# Shaping a nanobody against a Replication factor A C-terminal domain-containing protein

The target was a Replication factor A C-terminal domain-containing protein from Bacillaceae.

Target sequence: MGKHYVVLSFFKTRKIDYVFNADEMTIVFPCPHCWENTTMDAVTSEWNCLQCKKDGNIFDLIHITKLEPISTKVDTFDPVKERAQINKKFELILGNPPKEKLHTLLIEIQHKVNAVLDFYIK

Starting nanobody, numbered sequentially along the chain: QVQLQESGGGLVQAGGSLRLSCAASGNISSTAPMGWYRQAPGKEREFVAGITGAMISYADSVKGRFTISRDNAKNTVYLQMNSLKPEDTAVYYCAAINVRLNPRYWGQGTQVTVSS

A model of the two together, with the target as the first chain:
């Protein structure tokens, strides 16, 4: 499913003007080097500017906006990955684990759900 | 339908400072990418600085000397130019784009002349 939700959230929260083309999975935005419109692959976050020939990815944009690199934030917390981990823990619970393990799984799910909610709730 | 009006150009000694302003009017979003370009005699127009939301970008030749900023309440973009050099002499143009429709709007330009 890729990184496109996190990439789009980056543009939205920084109020960087863009156009998302869901059919092509592309993002049109100003090239940070020449200010001509350029196109990012919304899944890989990679772009190559046809005007100035420079390339980059979301990490270059994070640096330009004076925030930590997106890979640090994305790799540290990914709500899609957390959802998948929550679902796996529910599958383990459905397998009727010992009581000790059940208690641990439920606590872990609680923490992960709260982390996902904290990510979306300001 | 967007109008841009630059101001603040003039003659300045090398090492001096100028502040350019670009007032935008018409149907323009507060997040619309805006920027400054310049064209020296006999050269092509080149990018100087741009701003859209939190993204601020500079040409390598002006980094550390020029600062772009935006007052969204006034729909005005500023270019603070410090440590000016004779090679900064050019007509400076304000530009705005609409990424969705891809038209680029230009101001009339303001002359900046840096004497040695």
């Amino acid at each position: 499913m890729g990184k496109h939700y996190v990439v789009l959230s980056f543009f939205k929260t920084r109020k960087i003007d863009y156009v998302f083309n869901a059919d092509e999975m592309t993002i049109v935005f100003p090239c940070p080097h020449c200010w001509e419109n350029t196109t990012m692959d919304a899944v890989t976050s990679e772009w190559n500017c046809l005007q100035c020939k420079k390339d980059g990815n979301i990490f270059d944009l994070i640096h330009i906006t004076k925030l930590e690199p997106i890979s640090t934030k994305v790799d540290t917390f990914d709500p899609v990955k957390e959802r998948a981990q929550i679902n796996k823990k529910f599958e383990l619970i459905l397998g009727n684990p010992p009581k000790e393990k059940l208690h641990t799984l439920l606590i872990e799910i609680q923490h992960k759900v709260n982390a996902v909610l904290d990510f979306y709730i300001k | 339908q967007v109008q841009l009006q630059e101001s603040g150009g003039g003659l300045v000694q090398a090492g001096g400072s100028l502040r350019l302003s670009c007032a935008a009017s018409g149907n323009i979003s507060s997040t619309a990418p805006m920027g400054w370009y310049r064209q020296a005699p006999g050269k092509e127009r080149e990018f100087v600085a741009g701003i859209t939301g939190a993204m601020i970008s500079y040409a390598d030749s002006v980094k550390g000397r020029f600062t772009i900023s935006r007052d969204n309440a006034k729909n005005t973009v500023y270019l603070q130019m410090n440590s000016l050099k004779p090679e900064d002499t050019a007509v400076y143009y304000c530009a705005a784009i609409n990424v969705r429709l891809n038209p680029r709007y230009w101001g009339q330009g303001t002359q900046v002349t840096v004497s040695s």

Every structure here, and every verdict on whether a change helped binding, was computed rather than measured.

## CDR2 and CDR3 around target W35 and Y18

The first candidate changed the binder's G to F at position 50, V to L at position 99 and N to L at position 102. In CDR2, G50 had grazed target W35. In CDR3, V99 had rested against target D17, Y18, V28 and P30, and N102 had hydrogen-bonded to target N37. Against the parent, meaning the best design so far, the candidate was at a large predicted disadvantage. It had no reliable modelled pose, and the loss could not be assigned to any one change.

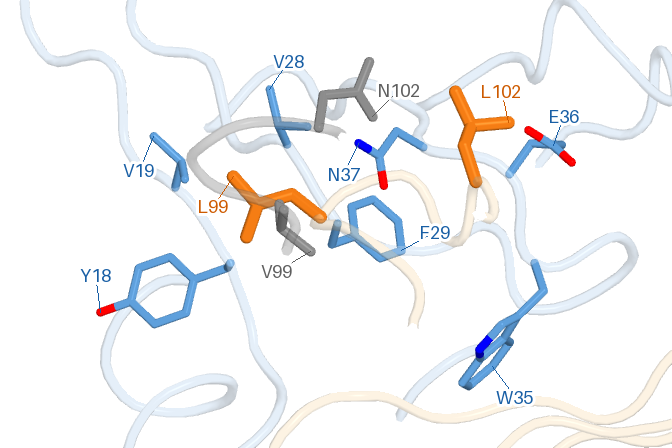
V to L at position 99 and N to L at position 102, with old side chains gray, new ones orange and target residues, including Y18, V28 and N37, blue. Each close-up shows one of several predicted models, with close polar atoms joined by dashes; only those that persist from model to model count as bonds in the text.

Next came I to T at position 51 and I to G at position 56, where the CDR2 isoleucines had only brushed target W35 and I64, respectively. The interface was predicted to become far weaker. No convincing complex emerged, perhaps because one or both isoleucines supported the shape of the loop.

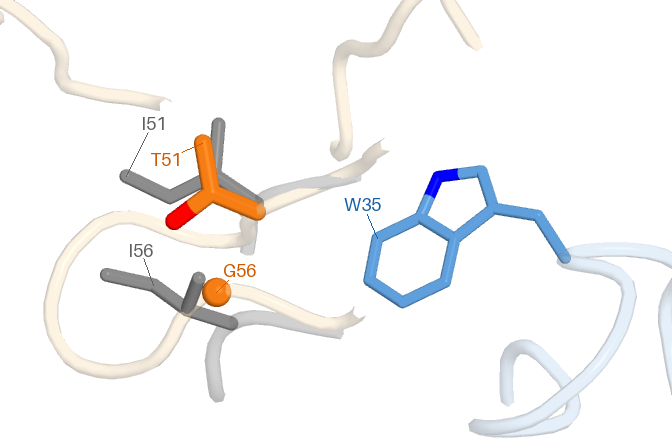
I to T at position 51 and I to G at position 56, with target W35.

G to A at position 50 added just a methyl group where the glycine had skimmed target W35. Built into the parent, it loosened predicted binding severely, leaving no dependable pose. The position probably lacked room for a side chain or needed glycine's backbone freedom, which could also explain the first candidate.

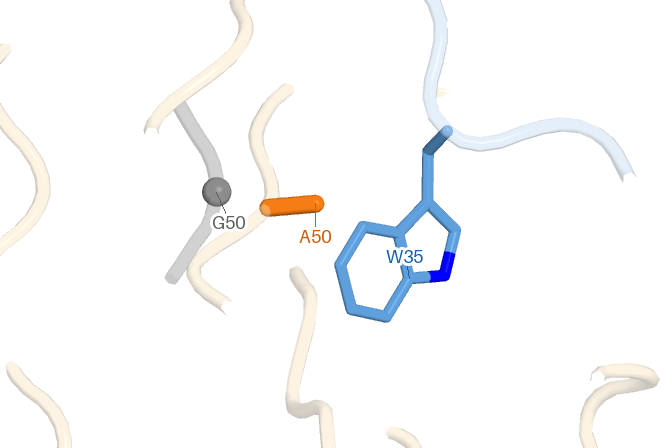
G to A at position 50, beside target W35.

V to Y at position 99 replaced the valine lying against target D17, Y18, V28 and P30. The predicted advantage went to the candidate, which became the parent. The tyrosine kept target D17, Y18 and V28, gave up P30 and reached V19 and F29. Its broad ring plausibly covered this largely hydrophobic patch better than valine had.

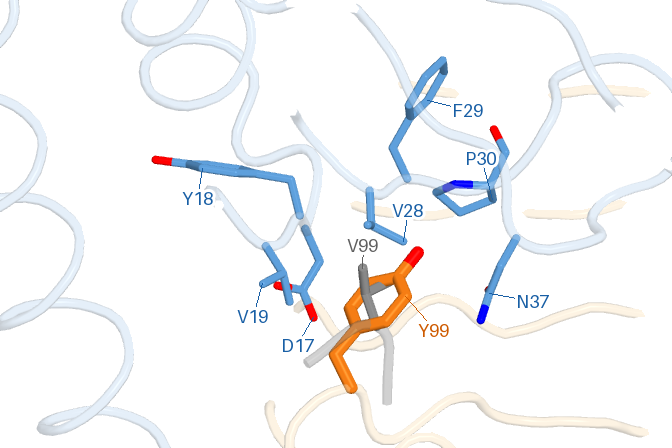
V to Y at position 99, among target D17, Y18, V19, V28, F29 and P30.

## The loops along target K15 to D17

T to Q at position 31 was paired with G to I at position 53. In this parent, T31 of CDR1 had lightly touched target K15 and D17, while G53 of CDR2 had made a backbone-to-backbone hydrogen bond with target K15. The modelled interface became much weaker, and the binder could not be placed with confidence. A branched side chain at position 53 may have disturbed the close approach of the backbones, though the pair did not isolate that effect.

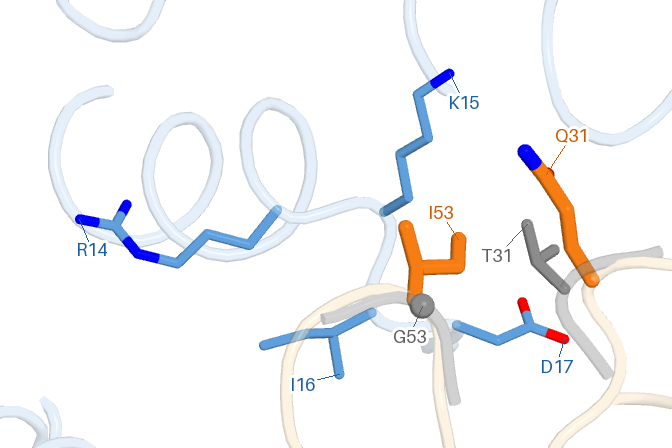
G to I at position 53 and T to Q at position 31, with target R14, K15, I16 and D17.

Another candidate combined T to R at position 31 with R to N at position 104. Binder T31 had grazed target K15 and D17, and R104 in CDR3 had formed a salt bridge with target E36 and a hydrogen bond to the backbone of target W35. Together the changes loosened predicted binding. R31 lay against target K15, while N104 found no lasting partner. Losing the salt bridge or bringing like charges together could each have contributed.

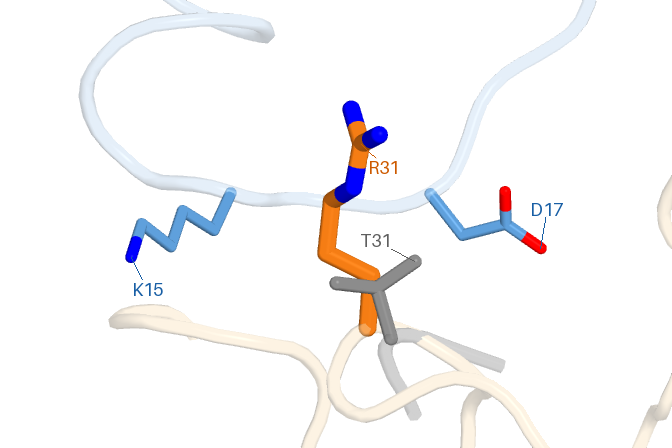
T to R at position 31, near target K15 and D17.

N to D at position 27, T to F at position 52 and Y to N at position 99 came together. In CDR1, N27 had touched target H103 and I107. In CDR2, T52 had nestled against target I16 and W35 and hydrogen-bonded to the D17 backbone, while binder Y99 had covered the patch around target Y18. The computed comparison heavily favored the parent. No trustworthy pose was available to show why, but phenylalanine offered bulk without a hydroxyl, and asparagine offered little hydrophobic surface.

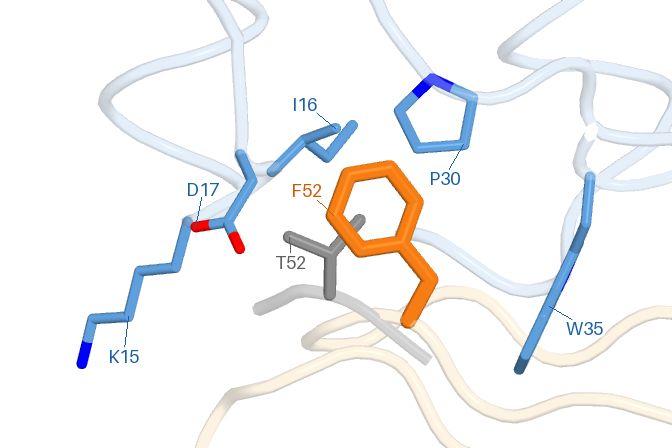
T to F at position 52, with target I16, D17, P30 and W35.

The following candidate carried T to G at position 52, N to R at position 98 and Y to V at position 99. Binder T52 had held target I16, W35 and the D17 backbone, N98 had lacked a steady partner, and Y99 had lain on the target's Y18 patch. The interface was predicted to become far weaker.

G52 lost the hydrogen bond and only skimmed target K15, I16 and W35, and R98 just reached target D17. V99 still covered the patch and made a backbone hydrogen bond to target D17. Binder M34 gained a backbone bond to target W35, but binder G53 lost its bond to target K15. Stripping position 52 likely slackened CDR2, and the return to valine may have added to the cost.

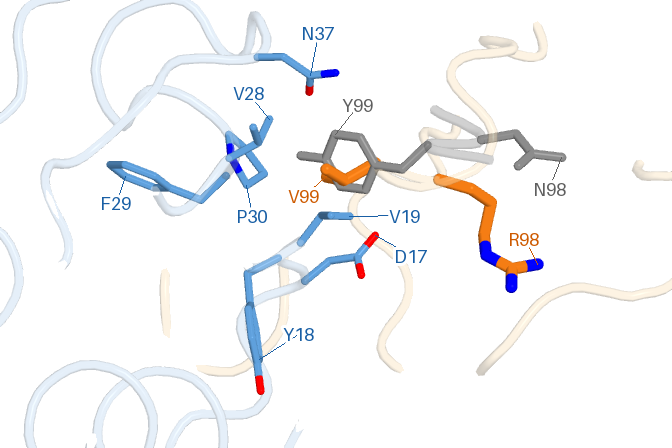
Y to V at position 99 and N to R at position 98, with target D17, Y18, V19, V28 and P30.

## The surface around target P30 and W35

S to E at position 30, P to N at position 33 and G to R at position 50 were tried next. In CDR1, S30 had made no lasting contact, whereas P33 had sat against target D17, P30 and W35. Binder G50 had grazed that same tryptophan. Introduced into the parent, the changes sharply loosened predicted binding, and no credible pose remained. Since even alanine had been costly at position 50, arginine there may have been enough.

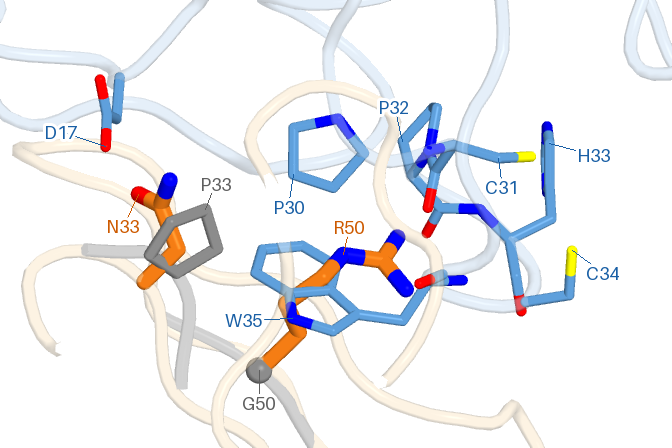
P to N at position 33 and G to R at position 50, facing target D17 and P30 through W35.

Then came S to A at position 57, I to T at position 97 and Y to L at position 99. S57 in CDR2 had leaned on target P32 and W35 and hydrogen-bonded to the P32 backbone. In CDR3, I97 had brushed target W35 and N37, and Y99 had spanned the target's Y18 patch. The candidate had the predicted advantage, and all three changes were carried forward.

A57 kept the packing without the hydrogen bond, T97 grazed target N37, and L99 touched only target D17 and Y18. Elsewhere, binder R100 gained a salt bridge with target D17, while binder T31 and T52 settled against target K15 and P30, respectively. Smaller side chains may have let neighboring residues sit closer, but no single change could take the credit.

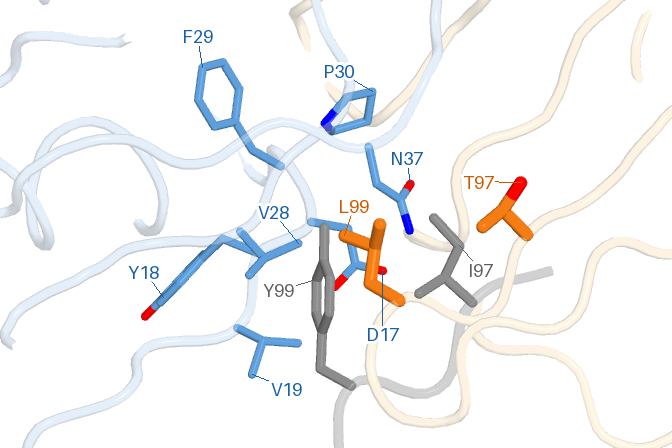
Y to L at position 99 and I to T at position 97, with target D17, Y18, F29, P30 and N37.

T to V at position 31 swapped a hydroxyl for a methyl on a residue that had rested against target K15. The modelled interface became neither clearly stronger nor weaker, so the parent stayed. Valine touched both K15 and D17 of the target, and the tie suggested that the hydroxyl was dispensable.

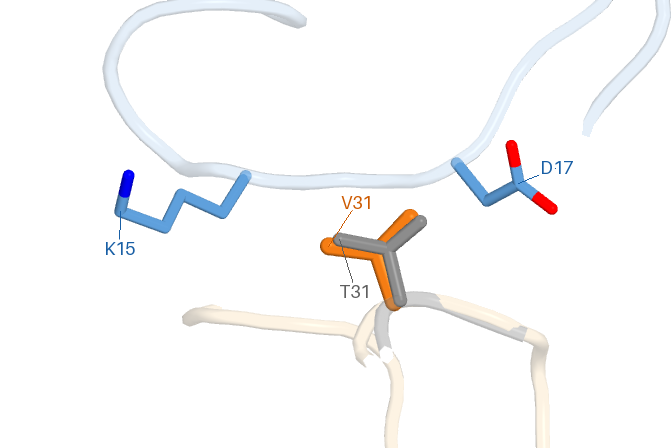
T to V at position 31, beside target K15 and D17.

The next candidate joined T to S at position 31, P to L at position 33 and G to V at position 50. The threonine had contacted target K15, the proline had met target D17, P30 and W35, and the glycine had lain at the edge of that tryptophan. These changes greatly loosened computed binding. The pose was too uncertain to read, but the result again fitted a need for glycine at position 50.

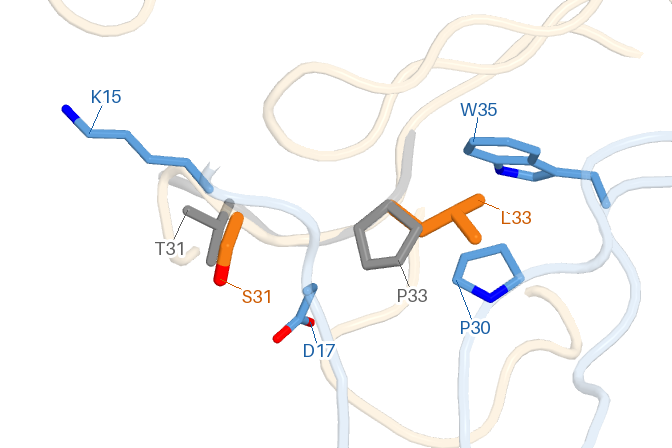
P to L at position 33 and T to S at position 31, with target K15, D17, P30 and W35.

## The target's R14 to D17 stretch and E36 strand

G to M at position 53 altered only the residue whose backbone had bonded to that of target K15. The prediction favored the parent by a wide margin, and the candidate had no reliable placement. Flexible methionine had now fared as badly as the pair containing isoleucine, suggesting that this spot needed glycine's small size or unusual backbone angles.

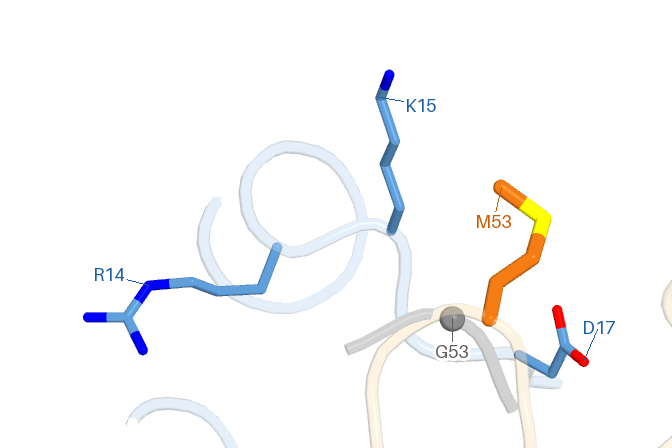
G to M at position 53, near target R14, K15 and D17.

G to T at position 50, T to D at position 52 and R to G at position 104 followed. Binder G50 had skimmed target W35, T52 had engaged target I16, P30, W35 and the D17 backbone, and R104 had bonded to target W35 and E36. The interface was expected to become much weaker, and no convincing pose was found. A side chain at position 50 was again a likely cause, and aspartate near target D17 may have added repulsion.

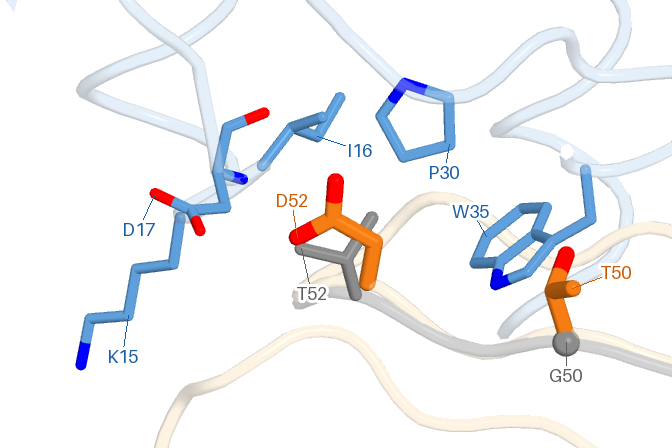
T to D at position 52 and G to T at position 50, with target I16, D17, P30 and W35.

T to N at position 52 and R to S at position 104 again replaced the threonine bonded to target D17 and the arginine paired with target E36. Placed in the parent, they roughly preserved predicted binding and were not carried forward.

N52 kept the hydrogen bond to the target's D17 backbone and contacted I16, D17 and W35, while S104 had no steady contact. Binder M34 gained a backbone bond to target W35, and binder M55 reached target L61 and L67. Meanwhile, binder T31 and G53 lost their holds on target K15, as did binder P33 on target W35. The gains may have offset the losses, so the salt bridge did not appear essential.

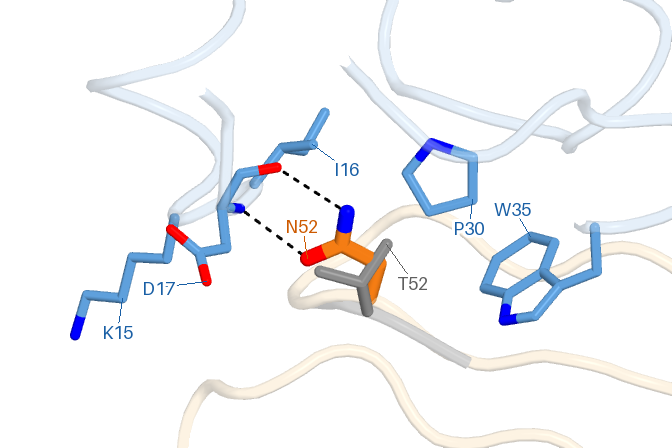
T to N at position 52, among target K15, I16, D17, P30 and W35.

A to T at position 32 was combined with P to I at position 103. A32 in CDR1 had only just reached target D17, and P103 in CDR3 had made no steady contact. The computed advantage went to the candidate, which became the parent. T32 still only grazed target D17, and I103 had no lasting partner, so their own contacts did not explain the gain. However, binder T31 now pressed on target D17, and binder L99 reached target F29 and P30, hinting at a shift in the loops.

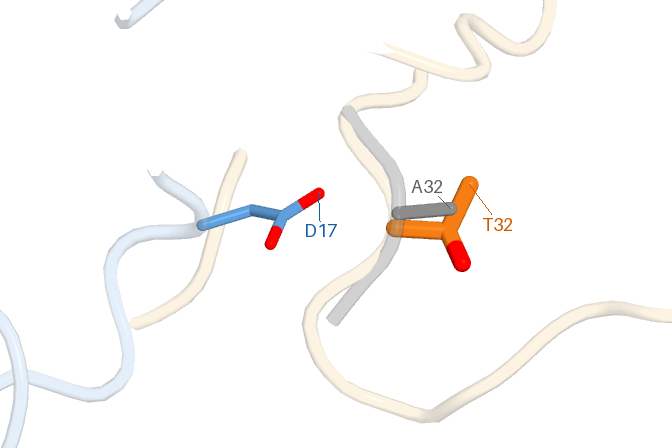
A to T at position 32, beside target D17.

## The whole interface

That candidate was the best overall, with a confidently modelled interface and predicted binding far better than the start's. It carried A to T at position 32, S to A at position 57, I to T at position 97, V to L at position 99 (by way of tyrosine) and P to I at position 103.

Final sequence: QVQLQESGGGLVQAGGSLRLSCAASGNISSTTPMGWYRQAPGKEREFVAGITGAMIAYADSVKGRFTISRDNAKNTVYLQMNSLKPEDTAVYYCAATNLRLNIRYWGQGTQVTVSS

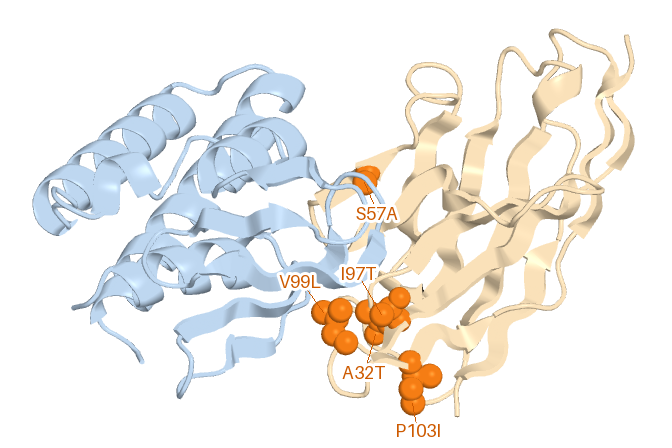
The final complex, with the target pale blue, the binder pale orange and side chains that differ from the start as orange spheres.

The predictions favored a binder that surrounded target W35 with mostly nonpolar surface, supplied by its P33, F47, T52, M55 and A57. Binder G53 and A54 paired with the target backbone at K15 and R14. Position 52 suited a compact, neutral hydrogen-bonding side chain: threonine, or asparagine in one combination.

In CDR3, the predictions favored a sizeable hydrophobic residue at position 99 for the target's Y18 patch, either tyrosine or, with accompanying changes, leucine. Binder R100, N102 and R104 supplied polar partners for target D17, N37 and E36, although R104 was replaceable in one setting. In CDR1, position 31 accepted threonine or valine.

The clearest thing to avoid was replacing glycine at position 50 or 53, since every candidate that did so had far weaker predicted binding. On less direct evidence from combined changes, the predictions also favored keeping binder P33, I51 and I56, and avoiding phenylalanine, aspartate or glycine at position 52.